Mutations in an antibody Fv against an HMA domain-containing protein

The binder, an antibody Fv, covered a mostly helical face of an HMA domain-containing protein. One helix presented a cluster of arginine and lysine side chains, bordered by a proline-containing loop, a strand edge and a second helix. All structures and binding outcomes here were computed, and none was checked by experiment.

Target sequence: MKKIKLLIDGMHCASCASNIERSVRKVPGVKEVSVSLMLKKGTVEAEDSVTPEELKKAVLRAGYKASVE

Starting Fv: VH: QVQLLESGGKLVKPGGSLRLSCAASGFTFSDNYMIWIRQAPGKGLEWISYISPVKGRAIYADSLMGRFTISRDNAKNSLYLQMNSLRTEDTAVYYCARDGLIRSPGGNLTYTFDHWGQGTLVTVSS VL: DIVMTQSPLSLPVTPGEPASISCRSSQSLLDKDGNSELEWYLQKPGQSPQLLIYLASNRFSGVPDRFSGSGSGTDFTLKISRVEAEDAGVYYCMQDLKWPFTFGGGTKVEIK

The predicted pose of the binder on its target:
Amino acid sequence: MKKIKLLIDGMHCASCASNIERSVRKVPGVKEVSVSLMLKKGTVEAEDSVTPEELKKAVLRAGYKASVE
Amino acid sequence: QVQLLESGGKLVKPGGSLRLSCAASGFTFSDNYMIWIRQAPGKGLEWISYISPVKGRAIYADSLMGRFTISRDNAKNSLYLQMNSLRTEDTAVYYCARDGLIRSPGGNLTYTFDHWGQGTLVTVSS
Amino acid sequence: DIVMTQSPLSLPVTPGEPASISCRSSQSLLDKDGNSELEWYLQKPGQSPQLLIYLASNRFSGVPDRFSGSGSGTDFTLKISRVEAEDAGVYYCMQDLKWPFTFGGGTKVEIK
């Protein structure tokens, strides 16, 4: 298990954070995700095989951009 | 229109192997998460495997004990399930499904199993 | 694993009368917006499952408005306001909040 921290751009509403969480939660191997609108950050607990690229693509599918902190 | 069509189900002896296929059409297959779900005769639904659109990233139900492998060929719009070391308890109808992205009237984005194939029957018996 | 428990197991209904199906989860299905990650599926006799309700209460495209989902957290209900013959089949709830995704055991709706 590892923790990956994301910086998330473009969040302006409460549902933005939940949309991102729902998308990231569907990435195989993700255990927990928490997205903070105020901090513009996400914390992901995942199996070691989960890559930052998969997570960034999941955020993009929800309509937002992410980078790894 | 979205269509999913499973094939390859047949009678196999215990310990045998079998590969199932799912042909997809009517949507951009390479953009979508795909699932295998099974249903033993007279029983409920069991999720067994899930694959991302990104190269080979997959997760499996623990009950499979590493015996099955999900894969996809995006150029052929096809999903596969390789089943090894088959047991009688693997007897089921196997469905492929799409975990499709939808937006609710309230603006929430979510994935749901919005389209299912017709299923293919695998029988594992001596 | 999140255990999904449905009741009743079998529900005989007279056409035109209401029907109500219960689903309970062993853990809360709430997200931070107050949505619950709960879906309802119908499997008609001889057919594959079809999506009815997503996020506990939203009807999927093409689903008649006699179907409604309600509930939050751990307790969920699917209601059919006036059952029709075509509504016969097995209804399943499913959670997709956490891996592994899990289904309820099913509720068989039978037309009397």
């Amino acid at each position: 298990m590892k923790k990956i921290k994301l910086l998330i751009d473009g969040m302006h509403c409460a549902s933005c954070a939940s949309n991102i969480e729902r998308s990231v939660r569907k990435v195989p191997g993700v255990k927990e995700v928490s997205v903070s609108l105020m901090l513009k950050k996400g914390t992901v607990e995942a199996e070691d095989s989960v890559t930052p690229e998969e997570l960034k693509k999941a955020v993009l599918r929800a309509g937002y951009k992410a980078s790894v902190e | 229109q979205v269509q999913l069509l499973e094939s390859g189900g047949k009678l196999v002896k215990p310990g045998g192997s079998l590969r199932l296929s799912c042909a997809a059409s009517g949507f951009t297959f390479s953009d979508n998460y795909m699932i295998w779900i099974r249903q033993a005769p007279g029983k409920g639904l069991e999720w067994i495997s899930y694959i991302s659109p990104v190269k080979g990233r997959a997760i499996y139900a623990d009950s499979l004990m590493g015996r099955f492998t999900i894969s996809r060929d995006n150029a052929k719009n096809s999903l596969y399930l390789q089943m090894n070391s088959l047991r009688t308890e693997d007897t089921a109808v196997y469905y492929c499904a799409r975990d499709g992205l939808i937006r609710s009237p309230g603006g929430n984005l979510t994935y749901t199993f919005d389209h299912w194939g017709q299923g293919t029957l695998v029988t594992v018996s001596s | 694993d999140i255990v999904m428990t449905q009741s009743p197991l079998s529900l005989p209904v007279t056409p035109g009368e209401p029907a109500s199906i219960s689903c309970r989860s062993s853990q809360s299905l709430l997200d931070k917006d107050g949505n619950s990650e709960l879906e309802w599926y119908l499997q008609k006799p001889g057919q594959s499952p079809q999506l009815l309700i997503y996020l506990a209460s939203n009807r999927f495209s093409g689903v008649p408005d006699r179907f409604s989902g309600s509930g939050s957290g751990t307790d969920f209900t699917l209601k059919i306001s006036r059952v029709e013959a075509e509504d016969a089949g097995v209804y399943y709830c499913m959670q997709d909040l956490k891996w592994p995704f899990t289904f309820g055991g099913g509720t068989k709706v039978e037309i009397k």

HC and LC mark the binder's heavy and light chains, and residues without a prefix belong to the target. Numbering runs sequentially along each chain. Each mutant was built on and compared with the baseline, the best design up to that point.

HC Tyr111Trp changed a CDR-H3 residue that lay against Ser23 and Lys26. Predicted binding with it improved, and the mutant became the baseline. The tryptophan kept a backbone hydrogen bond to Lys26 and touched Arg22, Ser23, Arg61 and Ala62. Its larger ring probably helped by spanning both helices.

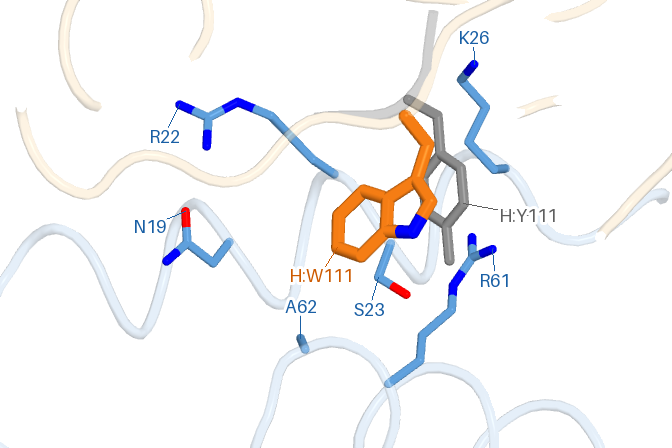
HC Tyr111Trp, with the old side chain in gray, the new one in orange, and target residues including Arg22, Ser23 and Arg61 in blue. Dashes in these pictures mark polar contacts in a single prediction; the text follows the consensus of the predictions, so the two can differ.

LC Asp96Tyr replaced a CDR-L3 aspartate that formed a salt bridge with Lys26. Here the mutation sharply lowered predicted binding. The tyrosine still touched Lys26, but the lysine lost its salt bridges to both this position and HC Asp99, which likely left its charge poorly compensated.

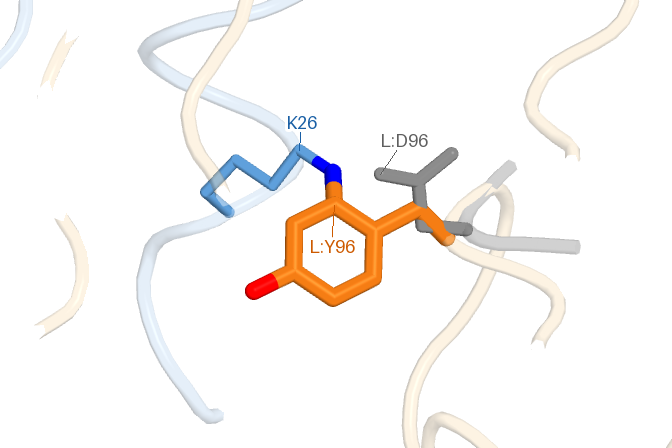
LC Asp96Tyr beside target Lys26.

LC Phe101Tyr added a hydroxyl to a CDR-L3 ring resting on Lys26. In its presence, modelled binding appeared unaffected, and the phenylalanine stayed. The tyrosine hydrogen-bonded to Lys26 while HC Tyr50 lost its bond to that residue's backbone, so gains and losses may have cancelled.

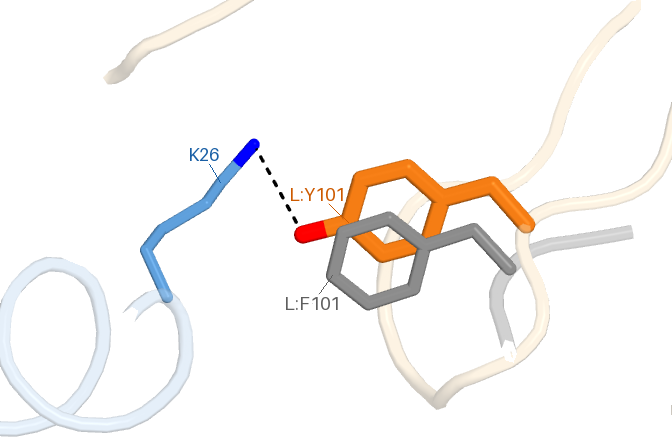
LC Phe101Tyr beside target Lys26.

HC Leu109Ile altered a CDR-H3 residue that touched Asn19 and Ala62 and bonded through its backbone to Asn19 and Arg22. Against the target, it made for a better predicted binder and was carried forward. Isoleucine kept these interactions except the Ala62 contact, and HC Gly107 gained a backbone hydrogen bond to Ser15. Branching closer to the backbone may have steadied the loop.

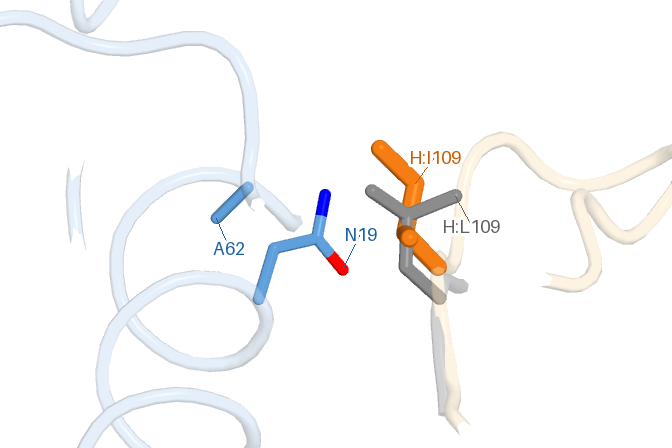
HC Leu109Ile with target Asn19 and Ala62.

LC Lys32Arg/Phe101Val changed both a CDR-L1 lysine paired with Glu21 and the ring on Lys26. This variant was predicted to bind the target worse and was dropped. Arginine preserved the salt bridge and bonded to the Val35 backbone, whereas valine made no lasting contact and LC Trp99 also came off Lys26. Lost aromatic cover seemed the likelier cause, though the mutations were not separated.

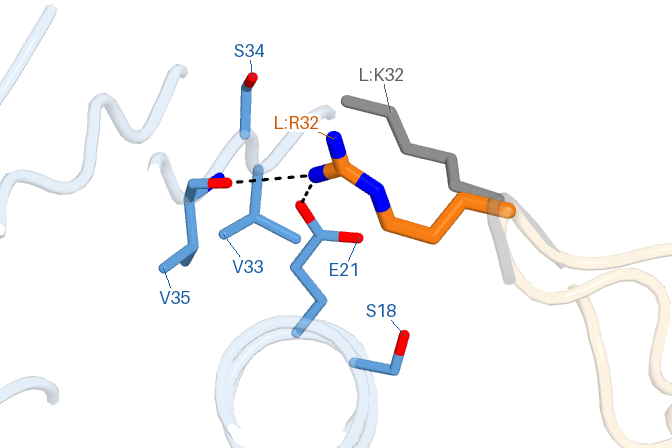
LC Lys32Arg with target Glu21, Ser34 and Val35.

LC Lys32Asp reversed the charge of the lysine paired with Glu21. It was strongly unfavorable for predicted binding. The aspartate remained next to Glu21, so an attraction had presumably become a repulsion.

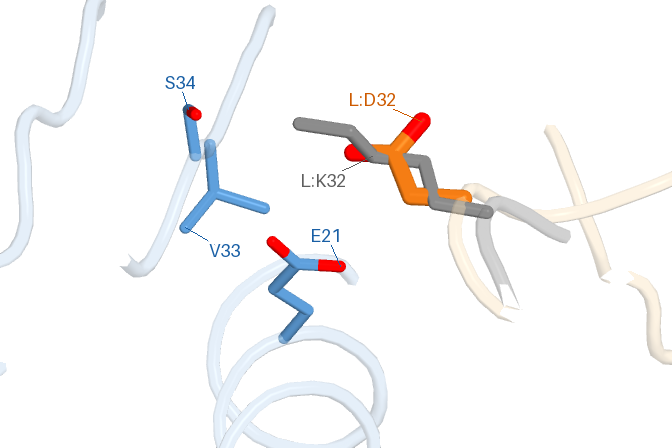
LC Lys32Asp with target Glu21, Val33 and Ser34.

HC Tyr33Arg replaced a CDR-H1 ring that leaned on Arg61. Computed binding with it worsened greatly. The arginine lay against Lys26, and the salt bridge between HC Asp99 and Lys26 disappeared. An extra positive charge probably disrupted the acidic site holding that lysine.

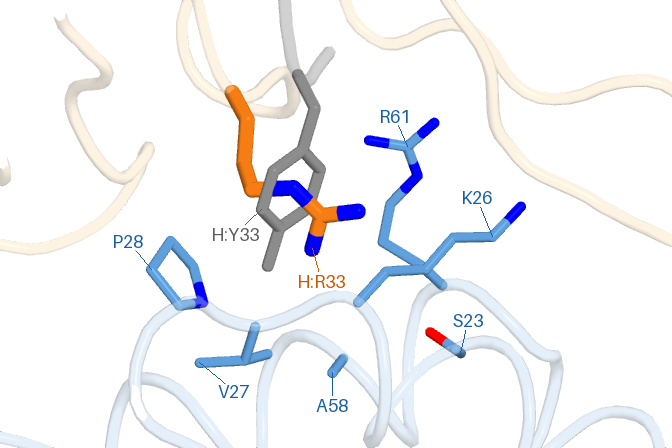
HC Tyr33Arg with target Lys26, Pro28 and Arg61.

HC Ser52Glu lengthened a small CDR-H2 residue touching Pro28. Here the mutation lowered predicted binding. The glutamate still met Pro28 but also came close to Glu54, and that repulsion apparently outweighed a new salt bridge from HC Lys55 to Glu53.

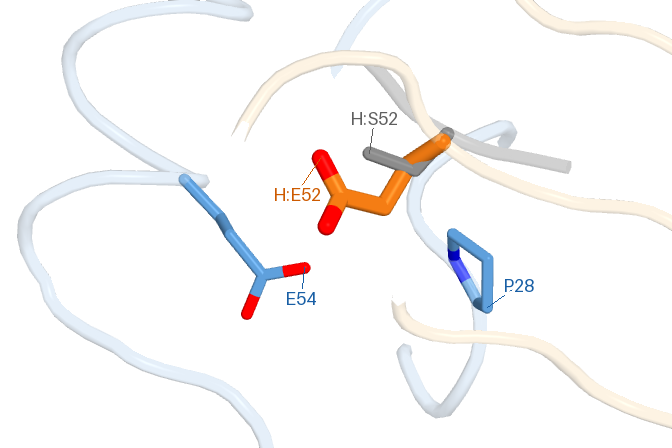
HC Ser52Glu with target Pro28 and Glu54.

LC Asp33Tyr/Asn35Pro changed two CDR-L1 residues, an aspartate hydrogen-bonded to Ser18 and an asparagine that grazed Arg22. With both present, modelled binding appeared unaffected, and neither was kept. The tyrosine spread over Ala14, Ala17, Ser18 and Glu21 and bonded to the backbone of Val35 and Leu37, while the proline hardly met the target. Hydrogen bonds from CDR-H3 to Ser15 and Arg22 were lost and LC Asp31 sat near the like charge of Glu21, possibly offsetting the wider contact.

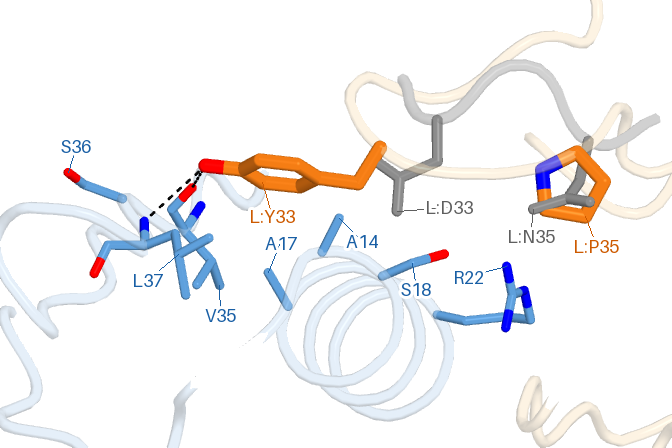
LC Asp33Tyr/Asn35Pro with target Ala17, Ser18, Arg22 and Val35.

LC Asp33Phe/Leu97Trp replaced the same aspartate on Ser18 along with a CDR-L3 leucine touching Arg25. The pair made for a better predicted binder and entered the baseline. Phenylalanine covered Ala17, Ser18 and Glu21, tryptophan lay against Arg25, and LC Asn35 picked up a hydrogen bond to Ser18. Burial of the helix surface or a cation–π interaction with Arg25 could have helped, but neither mutation was made alone.

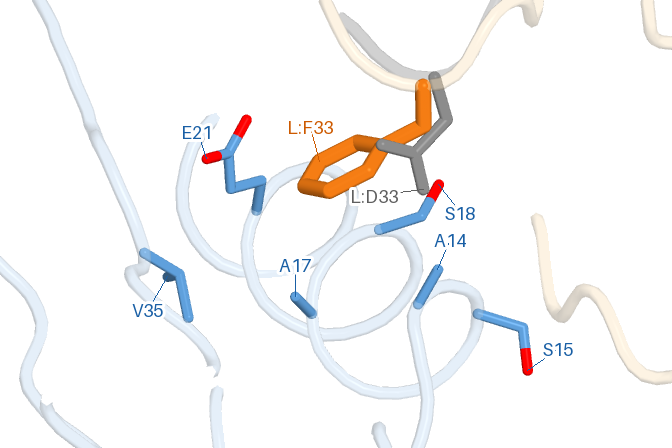
LC Asp33Phe with target Ala17, Ser18 and Glu21.

LC Phe101Gln put a polar side chain in place of the ring on Lys26. It was unfavorable for computed binding. Like valine earlier, glutamine had no stable contact with the target, and HC Tyr50 also left Lys26. Since tyrosine had been tolerated, the position seemed to need an aromatic ring.

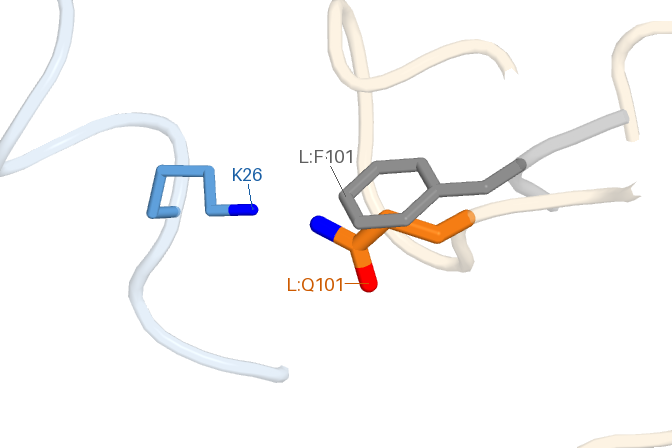
LC Phe101Gln with target Lys26.

LC Glu37Asp shortened a CDR-L1 acid that lay along Arg22 and formed a salt bridge with it. Predicted binding held, and the baseline kept glutamate. Aspartate lost the close packing but paired with both Arg22 and Arg25, suggesting that either acid could serve.

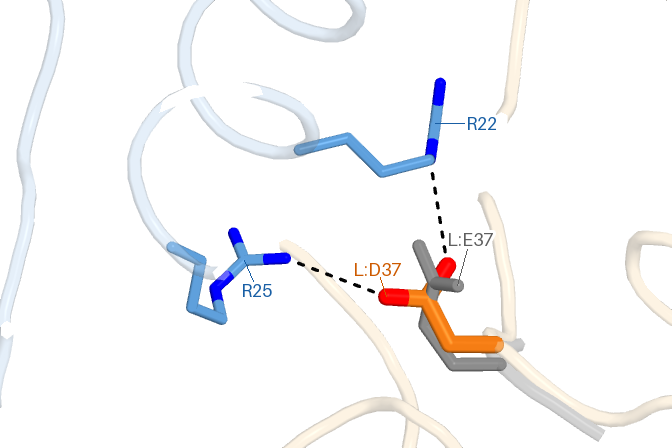
LC Glu37Asp with target Arg22 and Arg25.

HC Asn108Pro/Thr110Val changed two CDR-H3 residues that only brushed Arg22, the asparagine also skimming Ser15, Ser18 and Asn19. Here the pair lowered predicted binding. Valine settled against Arg22 and proline remained marginal, but HC Gly107 lost its backbone hydrogen bond to Asn19. Proline's restricted backbone may have distorted the loop.

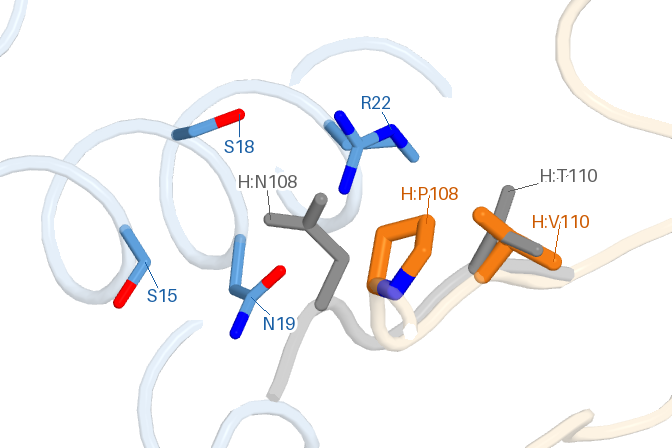
HC Asn108Pro/Thr110Val with target Ser15, Ser18, Asn19 and Arg22.

LC Lys32Leu removed the amine that paired with Glu21 and hydrogen-bonded to Ser34 and the Val35 backbone. With leucine present, modelled binding appeared diminished. The new side chain found no regular partner. Together with the aspartate result, this pointed to a need for positive charge here.

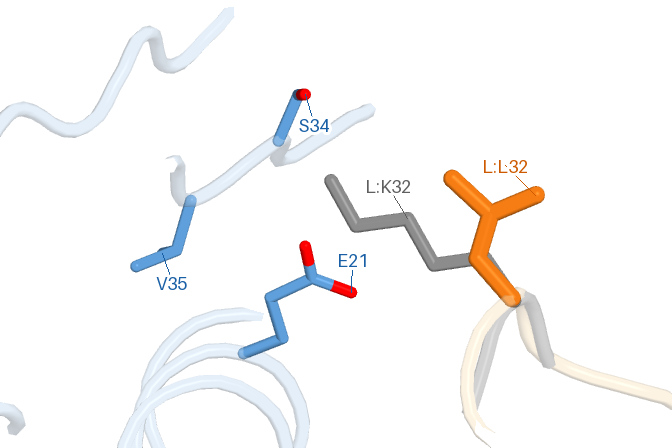
LC Lys32Leu with target Glu21, Ser34 and Val35.

HC Thr110Val/LC Asp31Glu changed the threonine that brushed Arg22 and a CDR-L1 aspartate salt-bridged to it. Against the target, this made for an essentially unchanged binder in the prediction, and it was not adopted. Valine again rested on Arg22, while glutamate gave up the salt bridge, bonded to Ser18 and approached Glu21. These effects may have balanced.

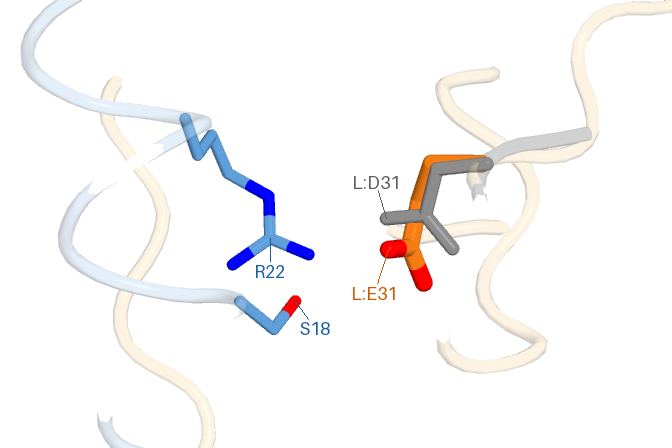
LC Asp31Glu with target Ser18 and Arg22.

LC Phe33Tyr added a hydroxyl to the ring covering Ala17, Ser18 and Glu21. This variant was expected to bind about the same, so phenylalanine remained. Tyrosine kept those contacts and hydrogen-bonded to Glu21 and the Val35 backbone, perhaps only repaying the cost of taking its hydroxyl out of water.

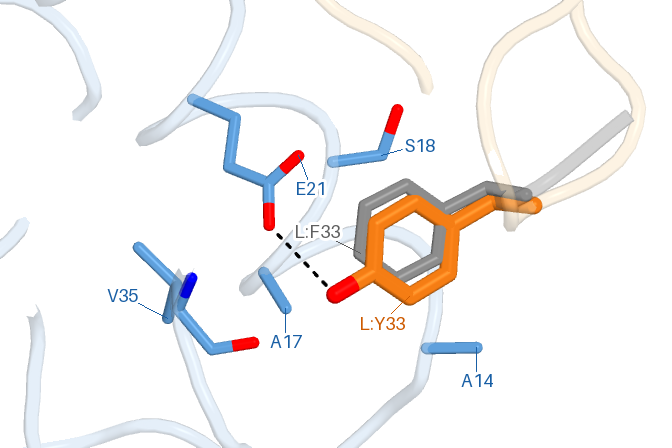
LC Phe33Tyr with target Ala17, Ser18, Glu21 and Val35.

LC Trp99His shrank a CDR-L3 ring lying against Lys26. It was neutral for predicted binding and was not retained. Histidine kept the contact and bonded to the Lys26 backbone, so a smaller ring apparently sufficed.

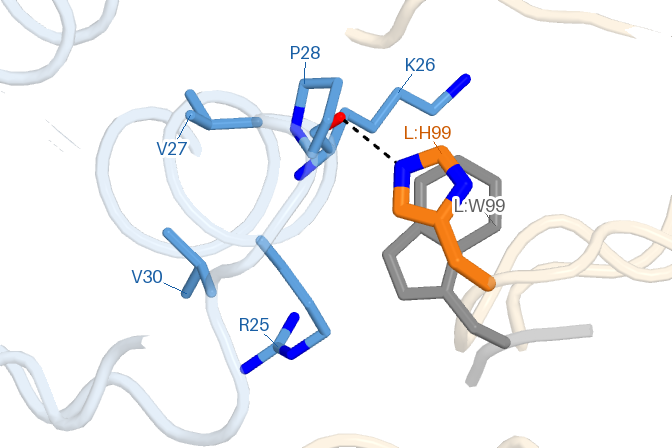
LC Trp99His with target Arg25, Lys26 and Pro28.

HC Thr110Val, now alone, replaced the threonine at the fringe of Arg22. Computed binding with it held, and the baseline stood. Valine's closer contact with Arg22 brought no evident benefit, which implicated the proline in the decline of HC Asn108Pro/Thr110Val.

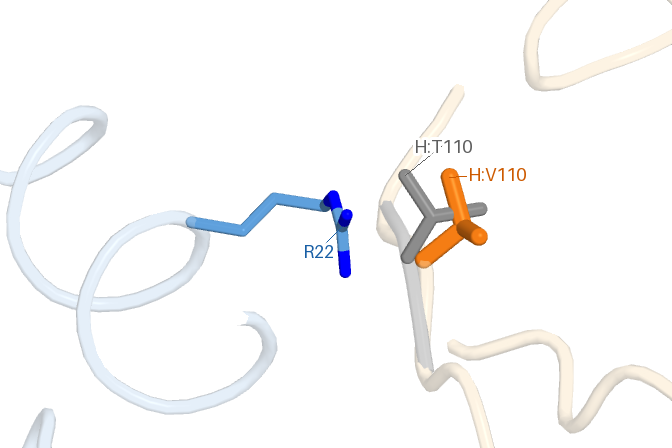
HC Thr110Val beside target Arg22.

The best design carried HC Leu109Ile/Tyr111Trp and LC Asp33Phe/Leu97Trp. It was predicted to bind far better than the starting Fv, and its interface was modelled with confidence.

Final Fv: VH: QVQLLESGGKLVKPGGSLRLSCAASGFTFSDNYMIWIRQAPGKGLEWISYISPVKGRAIYADSLMGRFTISRDNAKNSLYLQMNSLRTEDTAVYYCARDGLIRSPGGNITWTFDHWGQGTLVTVSS VL: DIVMTQSPLSLPVTPGEPASISCRSSQSLLDKFGNSELEWYLQKPGQSPQLLIYLASNRFSGVPDRFSGSGSGTDFTLKISRVEAEDAGVYYCMQDWKWPFTFGGGTKVEIK

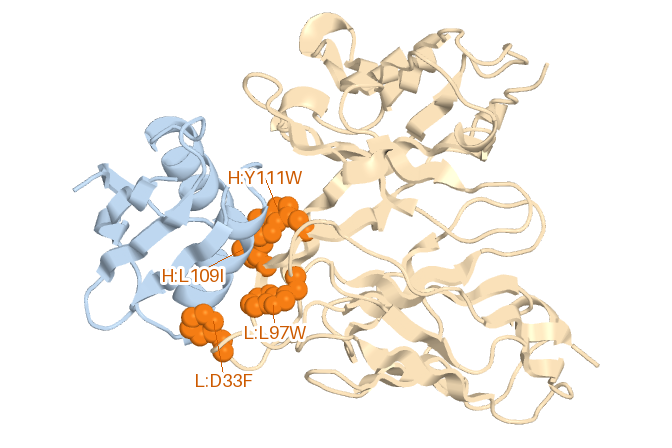
The final complex, with the target in pale blue, the binder in pale orange and the side chains that differ from the start as orange spheres.

Overall, the predictions favored meeting the target's basic helix with acids and aromatic rings. Lys26 was best served by HC Asp99 and LC Asp96, with phenylalanine or tyrosine at LC 101 and tryptophan or histidine at LC 99. Arg22 accepted either acid at LC 37, and Glu21 called for a positive charge at LC 32. In CDR-H3, the preferred residues were isoleucine at HC 109 and a tryptophan spanning the helices at HC 111. Aromatics at LC 33 and LC 97 were favored as a pair.

The predictions disfavored acids beside Glu21 or Glu54 when placed at LC 32 or HC 52, arginine at HC 33 beside Lys26, loss of the charge at LC 32 or LC 96, loss of the ring at LC 101, and probably proline at HC 108. Adding hydrogen bonds to rings that were already well seated gave no predicted advantage.